The target is a PD(D/E)XK endonuclease domain-containing protein from Tsukamurella.

Target sequence: MLAASWFTLRGHEVSWPLEPCRYDLVVNTGVELIRVQVKTTISRSANSWKVYLSTSRQGRTTYEEDEIDQFFIIDGDLTCYRIPLAAVKGLSAVHLSAYGRFRVEGFGNPRRTNEPSDR

Starting minibinder sequence: QRRYIRLTGKNLIFAFAKDLYKFLKKHYGGISLEEAVETFLNALRSAGIKDEKELKEFEKVFRKAVKEVEQ

The predicted pose of the binder on its target:
């Protein structure tokens, strides 16, 4: 699981529940425990990656503060984001172009070379 | 009380290699093995793994993981 690897490679302890629950991971940063919901997207819309933040295909429900602390999002360019729930609470989907302030180190895109602004 | 599995660093690189290769193959159709290897090594470097001897060892782990995924 790419998200678990991202955190563990950076020195955090990662656990995930054996039973189904509303978060995918628990991350121990050494100073806090974070409940993380992982999302990936390959859906492009309006020249941006679109990601759904709702929980169930049966009905779209959003997450609450007693369920998760943040989303970890991997887009189709392997760019990663750590978005606190409060920043997107009540939204069932977002375009990642509006959330650049939450971008973190990604995994790199093998087909994006010589990008002068990609630093 | 909820039970948890914890992934430690001992098996992390192999699991990461499999998940990364599966992701690349699904989303970057026609990716070559060497393109995938370079992506993996760059991801390790961005996470702070800079020792070239270690990176060479982890490259071997990635190639093993690819073989397992392709079976």
């Amino acid at each position: 699981m790419l998200a678990a690897s991202w955190f563990t490679l950076r020195g955090h302890e990662v656990s995930w529940p054996l039973e189904p629950c509303r978060y995918d991971l628990v991350v121990n940063t050494g100073v806090e425990l974070i409940r993380v919901q992982v999302k990936t997207t390959i859906s492009r819309s309006a020249n941006s990656w679109k990601v759904y933040l709702s929980t169930s295909r049966q009905g779209r429900t959003t997450y609450e503060e007693d369920e998760i602390d943040q989303f970890f999002i991997i887009d189709g360019d392997l760019t990663c984001y750590r978005i606190p729930l409060a920043a997107v609470k009540g939204l069932s989907a977002v375009h990642l172009s509006a959330y650049g302030r939450f971008r973190v180190e990604g995994f790199g895109n093998p087909r994006r070379t010589n990008e002068p602004s990609d630093r | 009380q909820r039970r948890y599995i914890r992934l430690t660093g001992k098996n992390l690189i192999f699991a990461f290699a499999k998940d990364l290769y599966k992701f690349l193959k699904k989303h970057y159709g026609g990716i070559s093995l060497e393109e995938a290897v370079e992506t993996f090594l760059n991801a390790l470097r961005s996470a702070g793994i800079k020792d070239e001897k270690e990176l060479k060892e982890f490259e071997k782990v990635f190639r093993k993981a690819v073989k397992e995924v392709e079976q």

Every structure and outcome here is a computed prediction, and none rests on a binding measurement.

## Round 1: R2I

Problem: The binder's R2 lies in a loop near the N-terminus. The starting design has no reliable placement on the target, so this arginine has no known partner. What happens when R2I exchanges its positive charge for a branched hydrocarbon?

Solution: Binding is predicted to stay about the same. The variant's position on the target is also uncertain, so I2 cannot be assigned any contacts. The starting sequence remains the working design.

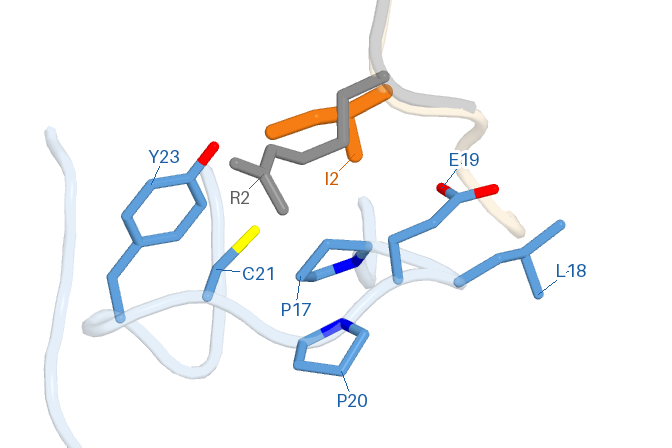
R2I near target P17, L18, E19 and Y23, with the old side chain in gray, the new one in orange and the target's residues in blue. Throughout, dashed lines are the polar contacts of just the one model drawn; the text counts only contacts that most of the models share.

## Round 2: L20I

Problem: L20 sits in the binder's first helix, its partners unknown. L20I keeps the size and hydrophobicity but moves the branch closer to the backbone. Does so small a change matter?

Solution: The variant is predicted to bind more weakly, and leucine stays. No dependable structure of the complex emerges to explain this. Isoleucine generally suits helices less well than leucine, which may contribute.

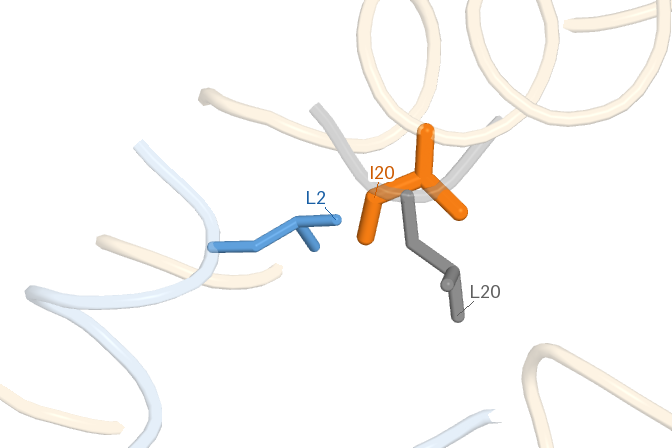
L20I shown with target L2.

## Round 3: F16M

Problem: F16, also in the binder's first helix, has no established contacts. How does the design respond when F16M replaces the rigid ring with a flexible, sulfur-containing chain?

Solution: Predicted binding hardly moves, and the mutation is not kept. Both residues are hydrophobic, but with neither design convincingly docked, the tie says little about what this position needs.

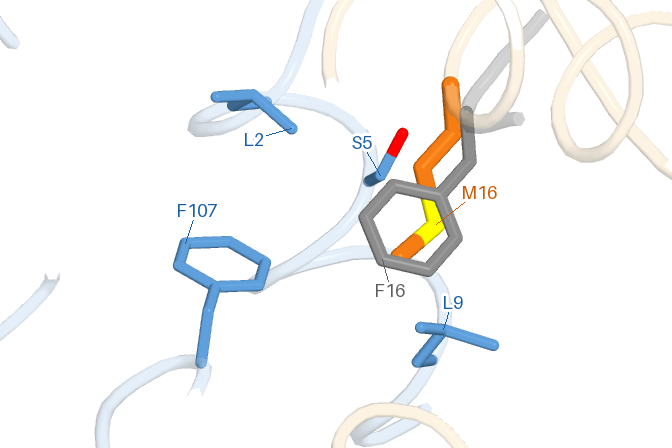
F16M with target L2, S5, L9 and F107.

## Round 4: A47R

Problem: A47 is a small residue in the binder's second helix, with no partner that can be trusted. What follows when A47R puts a long, positively charged side chain there?

Solution: Weaker binding is predicted, so the working design keeps alanine. The arrangement of the complex is still unresolved. Either bulk or charge could be unwelcome, and this round cannot distinguish them.

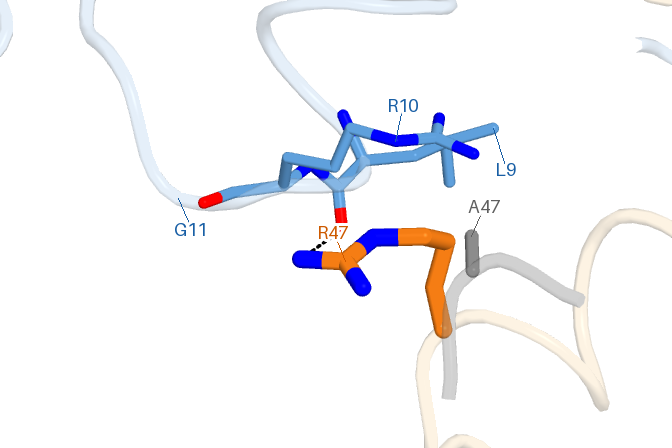
A47R beside target L9, R10 and G11.

## Round 5: Y28T and S46E

Problem: Y28T removes an aromatic ring from the loop between the binder's helices, while S46E adds a negative charge to the second helix. Neither original residue has defined contacts. What does the pair do?

Solution: It leaves predicted binding roughly unchanged and is set aside. The binder still has no settled site, and two negligible effects would look the same as two that cancel.

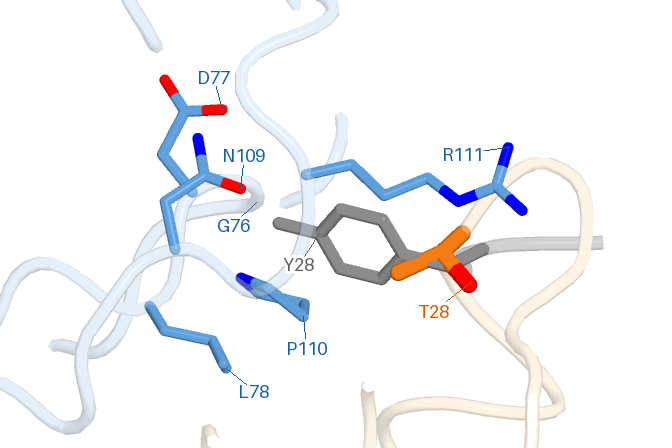
Y28T with target G76, L78, N109, P110 and R111.

## Round 6: D19E and A47S

Problem: D19E lengthens an acidic side chain in the binder's first helix, and A47S adds a hydroxyl in the second. What the old residues touch is unknown. How do these conservative mutations fare?

Solution: Together they are predicted to bind more weakly, and neither is kept. Both replacements tried for A47 have now accompanied a decline, although D19E could be responsible here. There are no reliable contacts to decide the matter.

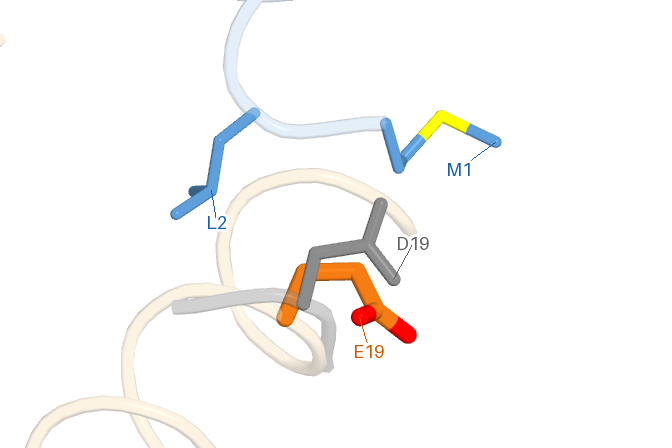
D19E next to target M1 and L2.

## Round 7: L20Q and F23Y

Problem: The binder's L20 and F23 lie about one turn apart on the first helix, without assigned partners. L20Q introduces an amide and F23Y a hydroxyl. What comes of making this face more polar?

Solution: The prediction is for weaker binding, and the working design stands. Polar groups are costly to bury without hydrogen-bond partners, but the docking is too uncertain to show whether that happens to either one.

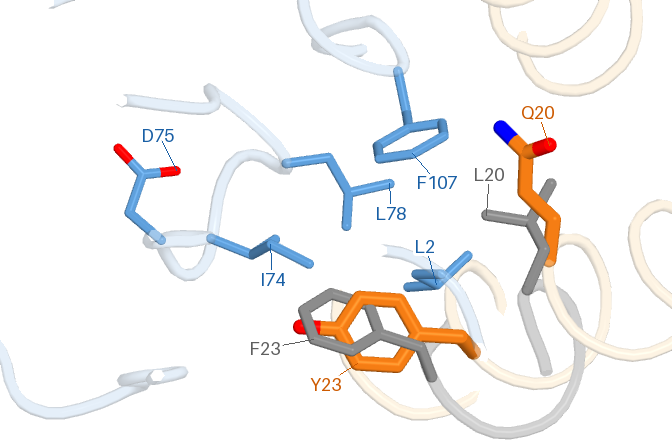
L20Q and F23Y with target L2, I74, D75, L78 and F107.

## Round 8: R2Y and L20P

Problem: R2Y places an aromatic ring in the binder's N-terminal loop, and L20P puts proline within the first helix. The old residues still lack known contacts. What should we expect?

Solution: This variant is expected to bind more weakly and is dropped. It has no credible placement either. Proline cannot donate the backbone hydrogen bond a helix needs, making L20P the likelier cause, though R2Y is not tested alone.

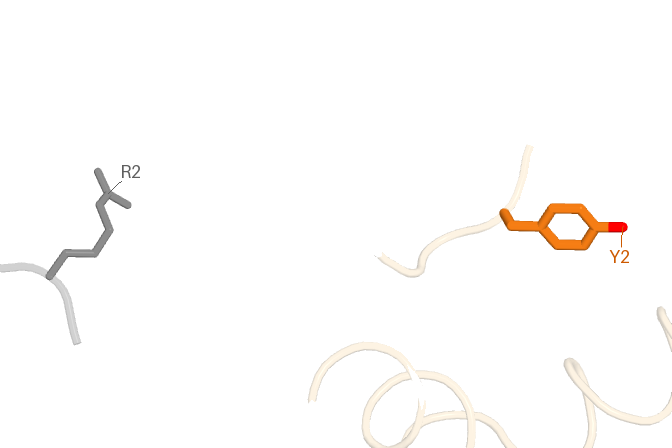
R2Y, with the old binder overlaid on the new pose and no target residue near enough to draw.

## Round 9: R3Y and L20A

Problem: R3Y swaps charge for a ring in the binder's N-terminal loop, and L20A shortens the leucine to a helix-friendly methyl group. Neither old side chain has a dependable partner. Which way does the prediction go?

Solution: Binding is modelled as weaker, with the complex still undefined, and both mutations are discarded. Every variant lacking L20 has lost ground. That suggests leucine's size and shape matter, although only L20I isolates the position.

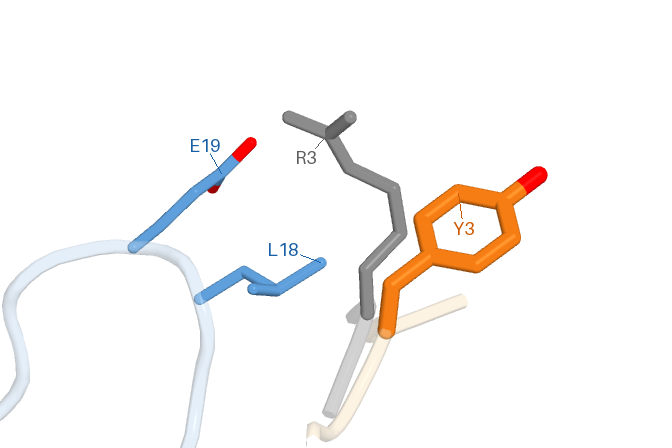
R3Y near target L18 and E19.

## Round 10: R6E and L12F

Problem: R6E reverses a charge in the binder's N-terminal loop, and L12F enlarges a hydrophobic residue in the first helix. No contacts are established for R6 or L12. What is the combined effect?

Solution: The variant is predicted to bind more tightly and becomes the working design. The binder now has a credible position, with F12 resting against target S5, T8 and L9, while E6 makes no lasting target contact. The broad ring plausibly covers this stretch of target helix better than leucine can. Because the mutations arrive together, however, an indirect benefit from the charge reversal remains possible.

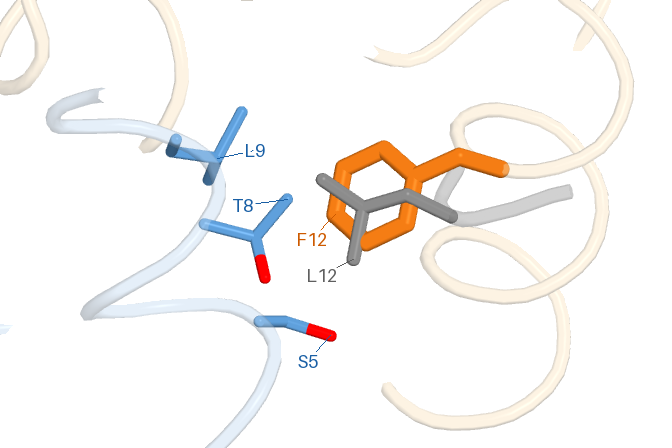
L12F against target S5, T8 and L9.

## Round 11: F16N and F23I

Problem: In the working design's first helix, F16 lies against target L2, S5, L9 and F107, and F23 meets target L2, T40 and L78. What happens when F16N and F23I replace these rings with an amide and a branched hydrocarbon?

Solution: Predicted binding becomes far weaker, and the variant is rejected. The binder loses its defined placement, so no new contacts can be described. Asparagine probably suits the largely hydrophobic patch poorly, and isoleucine may not reach as far as phenylalanine. Their shares of the loss cannot be separated.

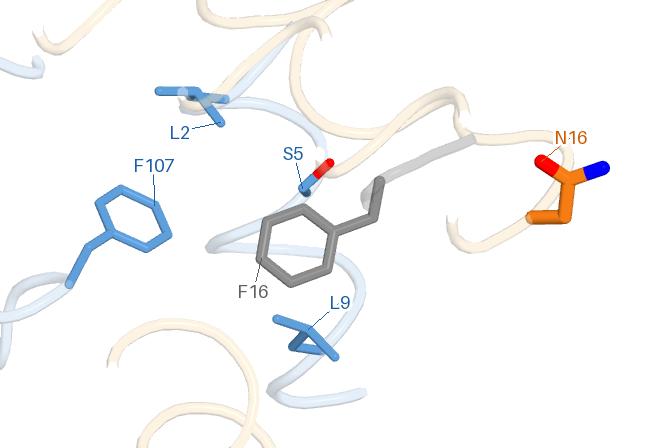
F16N overlaid on the earlier design's pose, with target L2, S5, L9 and F107.

## Round 12: A43S and S46N

Problem: On the binder's second helix, A43 touches target F107, while S46 hydrogen-bonds to target R10 and leans on E105. A43S adds a hydroxyl, and S46N substitutes an amide for one. How does the design fare?

Solution: Tighter binding is predicted, and both mutations enter the working design. S43 keeps the contact with target F107 and adds a hydrogen bond to the backbone of G108. N46 gives up the old partners and bonds to the backbone of target G106. Glycines leave their backbone accessible, which likely makes this loop a good match for short polar side chains. The credit belongs to the pair.

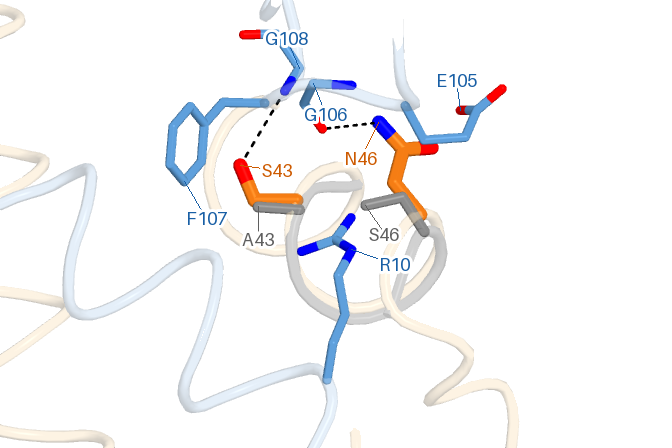
A43S and S46N with target R10, E105, G106, F107 and G108.

## Round 13: R3W and Y28T

Problem: The binder's R3 only grazes target L9. Its Y28, in the loop between the helices, hydrogen-bonds to the backbone of target G76 and rests on P110. What do R3W and Y28T do, adding a ring in one loop and removing a ring from another?

Solution: The resulting binder is predicted to bind more weakly and is not carried forward. W3 finds no persistent partner, and T28 just brushes target P110, with the G76 bond gone. The binder's S43 also shifts its backbone hydrogen bond from target G108 to F107. Losing tyrosine's reach is a plausible cause, though R3W may contribute. Y28T was part of a neutral pair in round 5, but that design had no defined interface to lose.

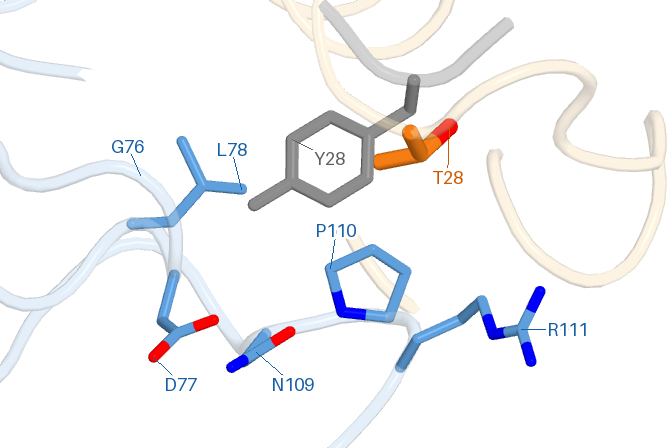
Y28T beside target G76, L78, N109, P110 and R111.

## Round 14: F12Q and F16I

Problem: The binder's F12 covers target S5, T8 and L9. One helical turn along, F16 contacts target L2, S5, L9 and F107. What results when F12Q makes the first polar and F16I makes the second smaller?

Solution: The variant is predicted to bind far more weakly, so both phenylalanines stay. Q12 has no stable target contact, and I16 retains target S5 and L9 but loses L2 and F107. Elsewhere, binder T39 leaves target G108, and S43 moves its bond from G108 to F107.

Binder Y28 gains contact with target L78, and binder E35 forms a salt bridge with target R111, but these apparently cannot make up for the lost hydrophobic coverage. The methionine tie in round 3 came before the binder had a clear site, so it does not show that F16 is dispensable here.

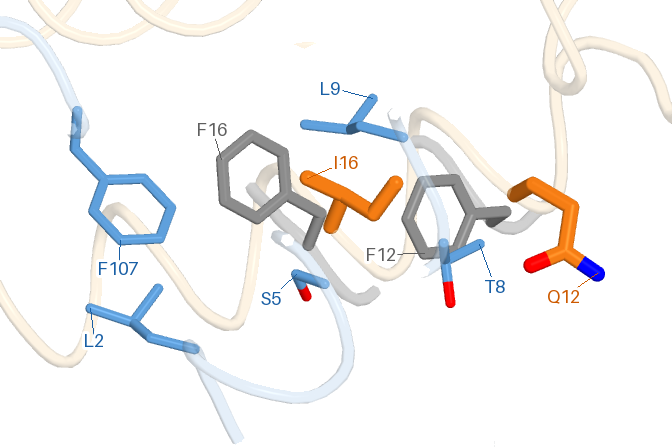
F12Q and F16I with target L2, S5, T8, L9 and F107.

## Round 15: T39S

Problem: T39, in the binder's second helix, sits against target G108 and P110. T39S keeps the hydroxyl and removes a methyl group. How much difference can that make?

Solution: Binding is predicted to be far tighter, and this variant becomes the working design. S39 still touches target P110 and now hydrogen-bonds to the backbone of G108. Nearby, binder Y28 gains both packing and a hydrogen bond with target N109, and the backbone of binder G29 bonds to target R111.

With only one mutation, the attribution is clear. A likely explanation is that the methyl group crowded the target loop, and its removal lets the hydroxyl turn toward the backbone and the neighboring binder loop settle closer.

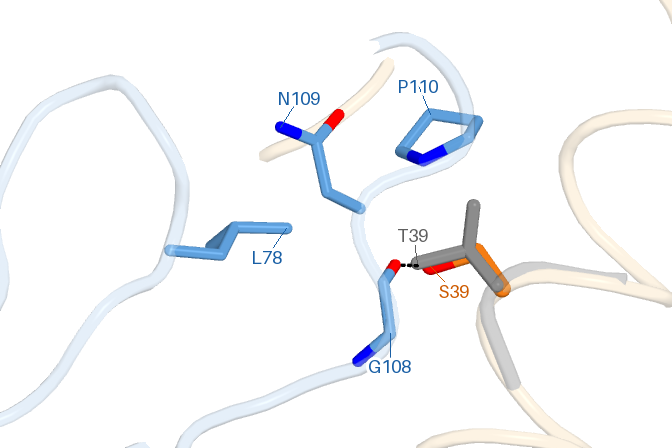
T39S with target L78, G108, N109 and P110.

## Round 16: R3H and Y28F

Problem: The binder's R3 now has no consistent target partner. Its Y28 nestles against target L78, N109, P110 and R111, and hydrogen-bonds to N109 and the G76 backbone. What happens when R3H installs an imidazole and Y28F removes the hydroxyl?

Solution: Predicted binding is essentially unchanged, and the working design is retained. H3 likewise makes no regular contact. F28 loses both hydrogen bonds yet keeps all of the packing. Set beside round 13, this suggests the ring matters more than the hydroxyl, though both comparisons also change position 3.

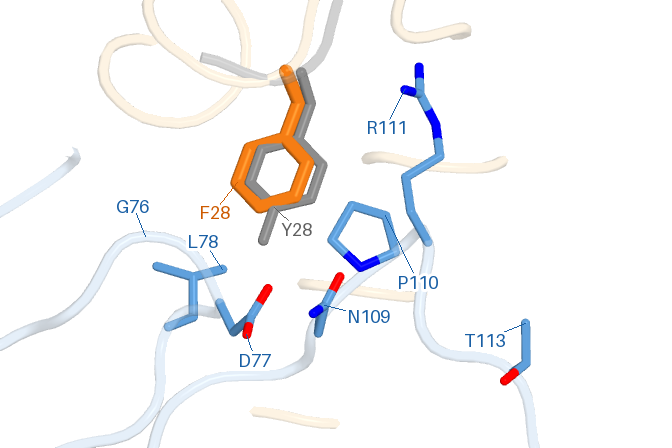
Y28F with target G76, L78, N109, P110 and R111.

## What the target asks of a binder

The best design is the one from round 15, carrying R6E, L12F, T39S, A43S and S46N. It is predicted to bind far more tightly than the starting design, with a confidently modelled interface.

Final sequence: QRRYIELTGKNFIFAFAKDLYKFLKKHYGGISLEEAVESFLNSLRNAGIKDEKELKEFEKVFRKAVKEVEQ

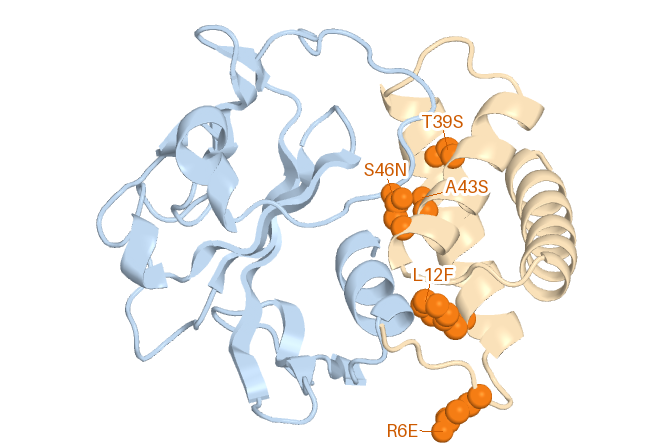
The whole final complex, with the target in pale blue, the binder in pale orange and side chains that differ from the start as orange spheres.

The predictions favor large hydrophobic residues along the binder's first helix. F12 and F16 cover the target helix around S5 and L9, with F16 also reaching target L2 and F107. Binder L20 meets target L2, and binder F23 spans target L2 and L78. On the second helix, binder L44 and A47 also lie against target L9, and no tested replacement for A47 is favored.

Against the target loop from G106 to P110, the predictions favor short polar side chains that can hydrogen-bond to the backbone: serine at binder positions 39 and 43, and asparagine at 46. S39 has the clearest support, being tested alone. Binder position 28 appears to need an aromatic ring against target L78 and P110, with tyrosine or phenylalanine serving. The binder's G29 backbone and E35 engage target R111, though neither is tested by mutation.

The patterns to avoid, on these predictions, are smaller or polar replacements for the first helix's phenylalanines, substitutions at L20, threonine at 28 or 39, and arginine at 47. Much of that evidence comes from paired mutations, and the results at 20 and 47 predate a defined interface. No variant changing binder position 2 or 3 brings a predicted gain.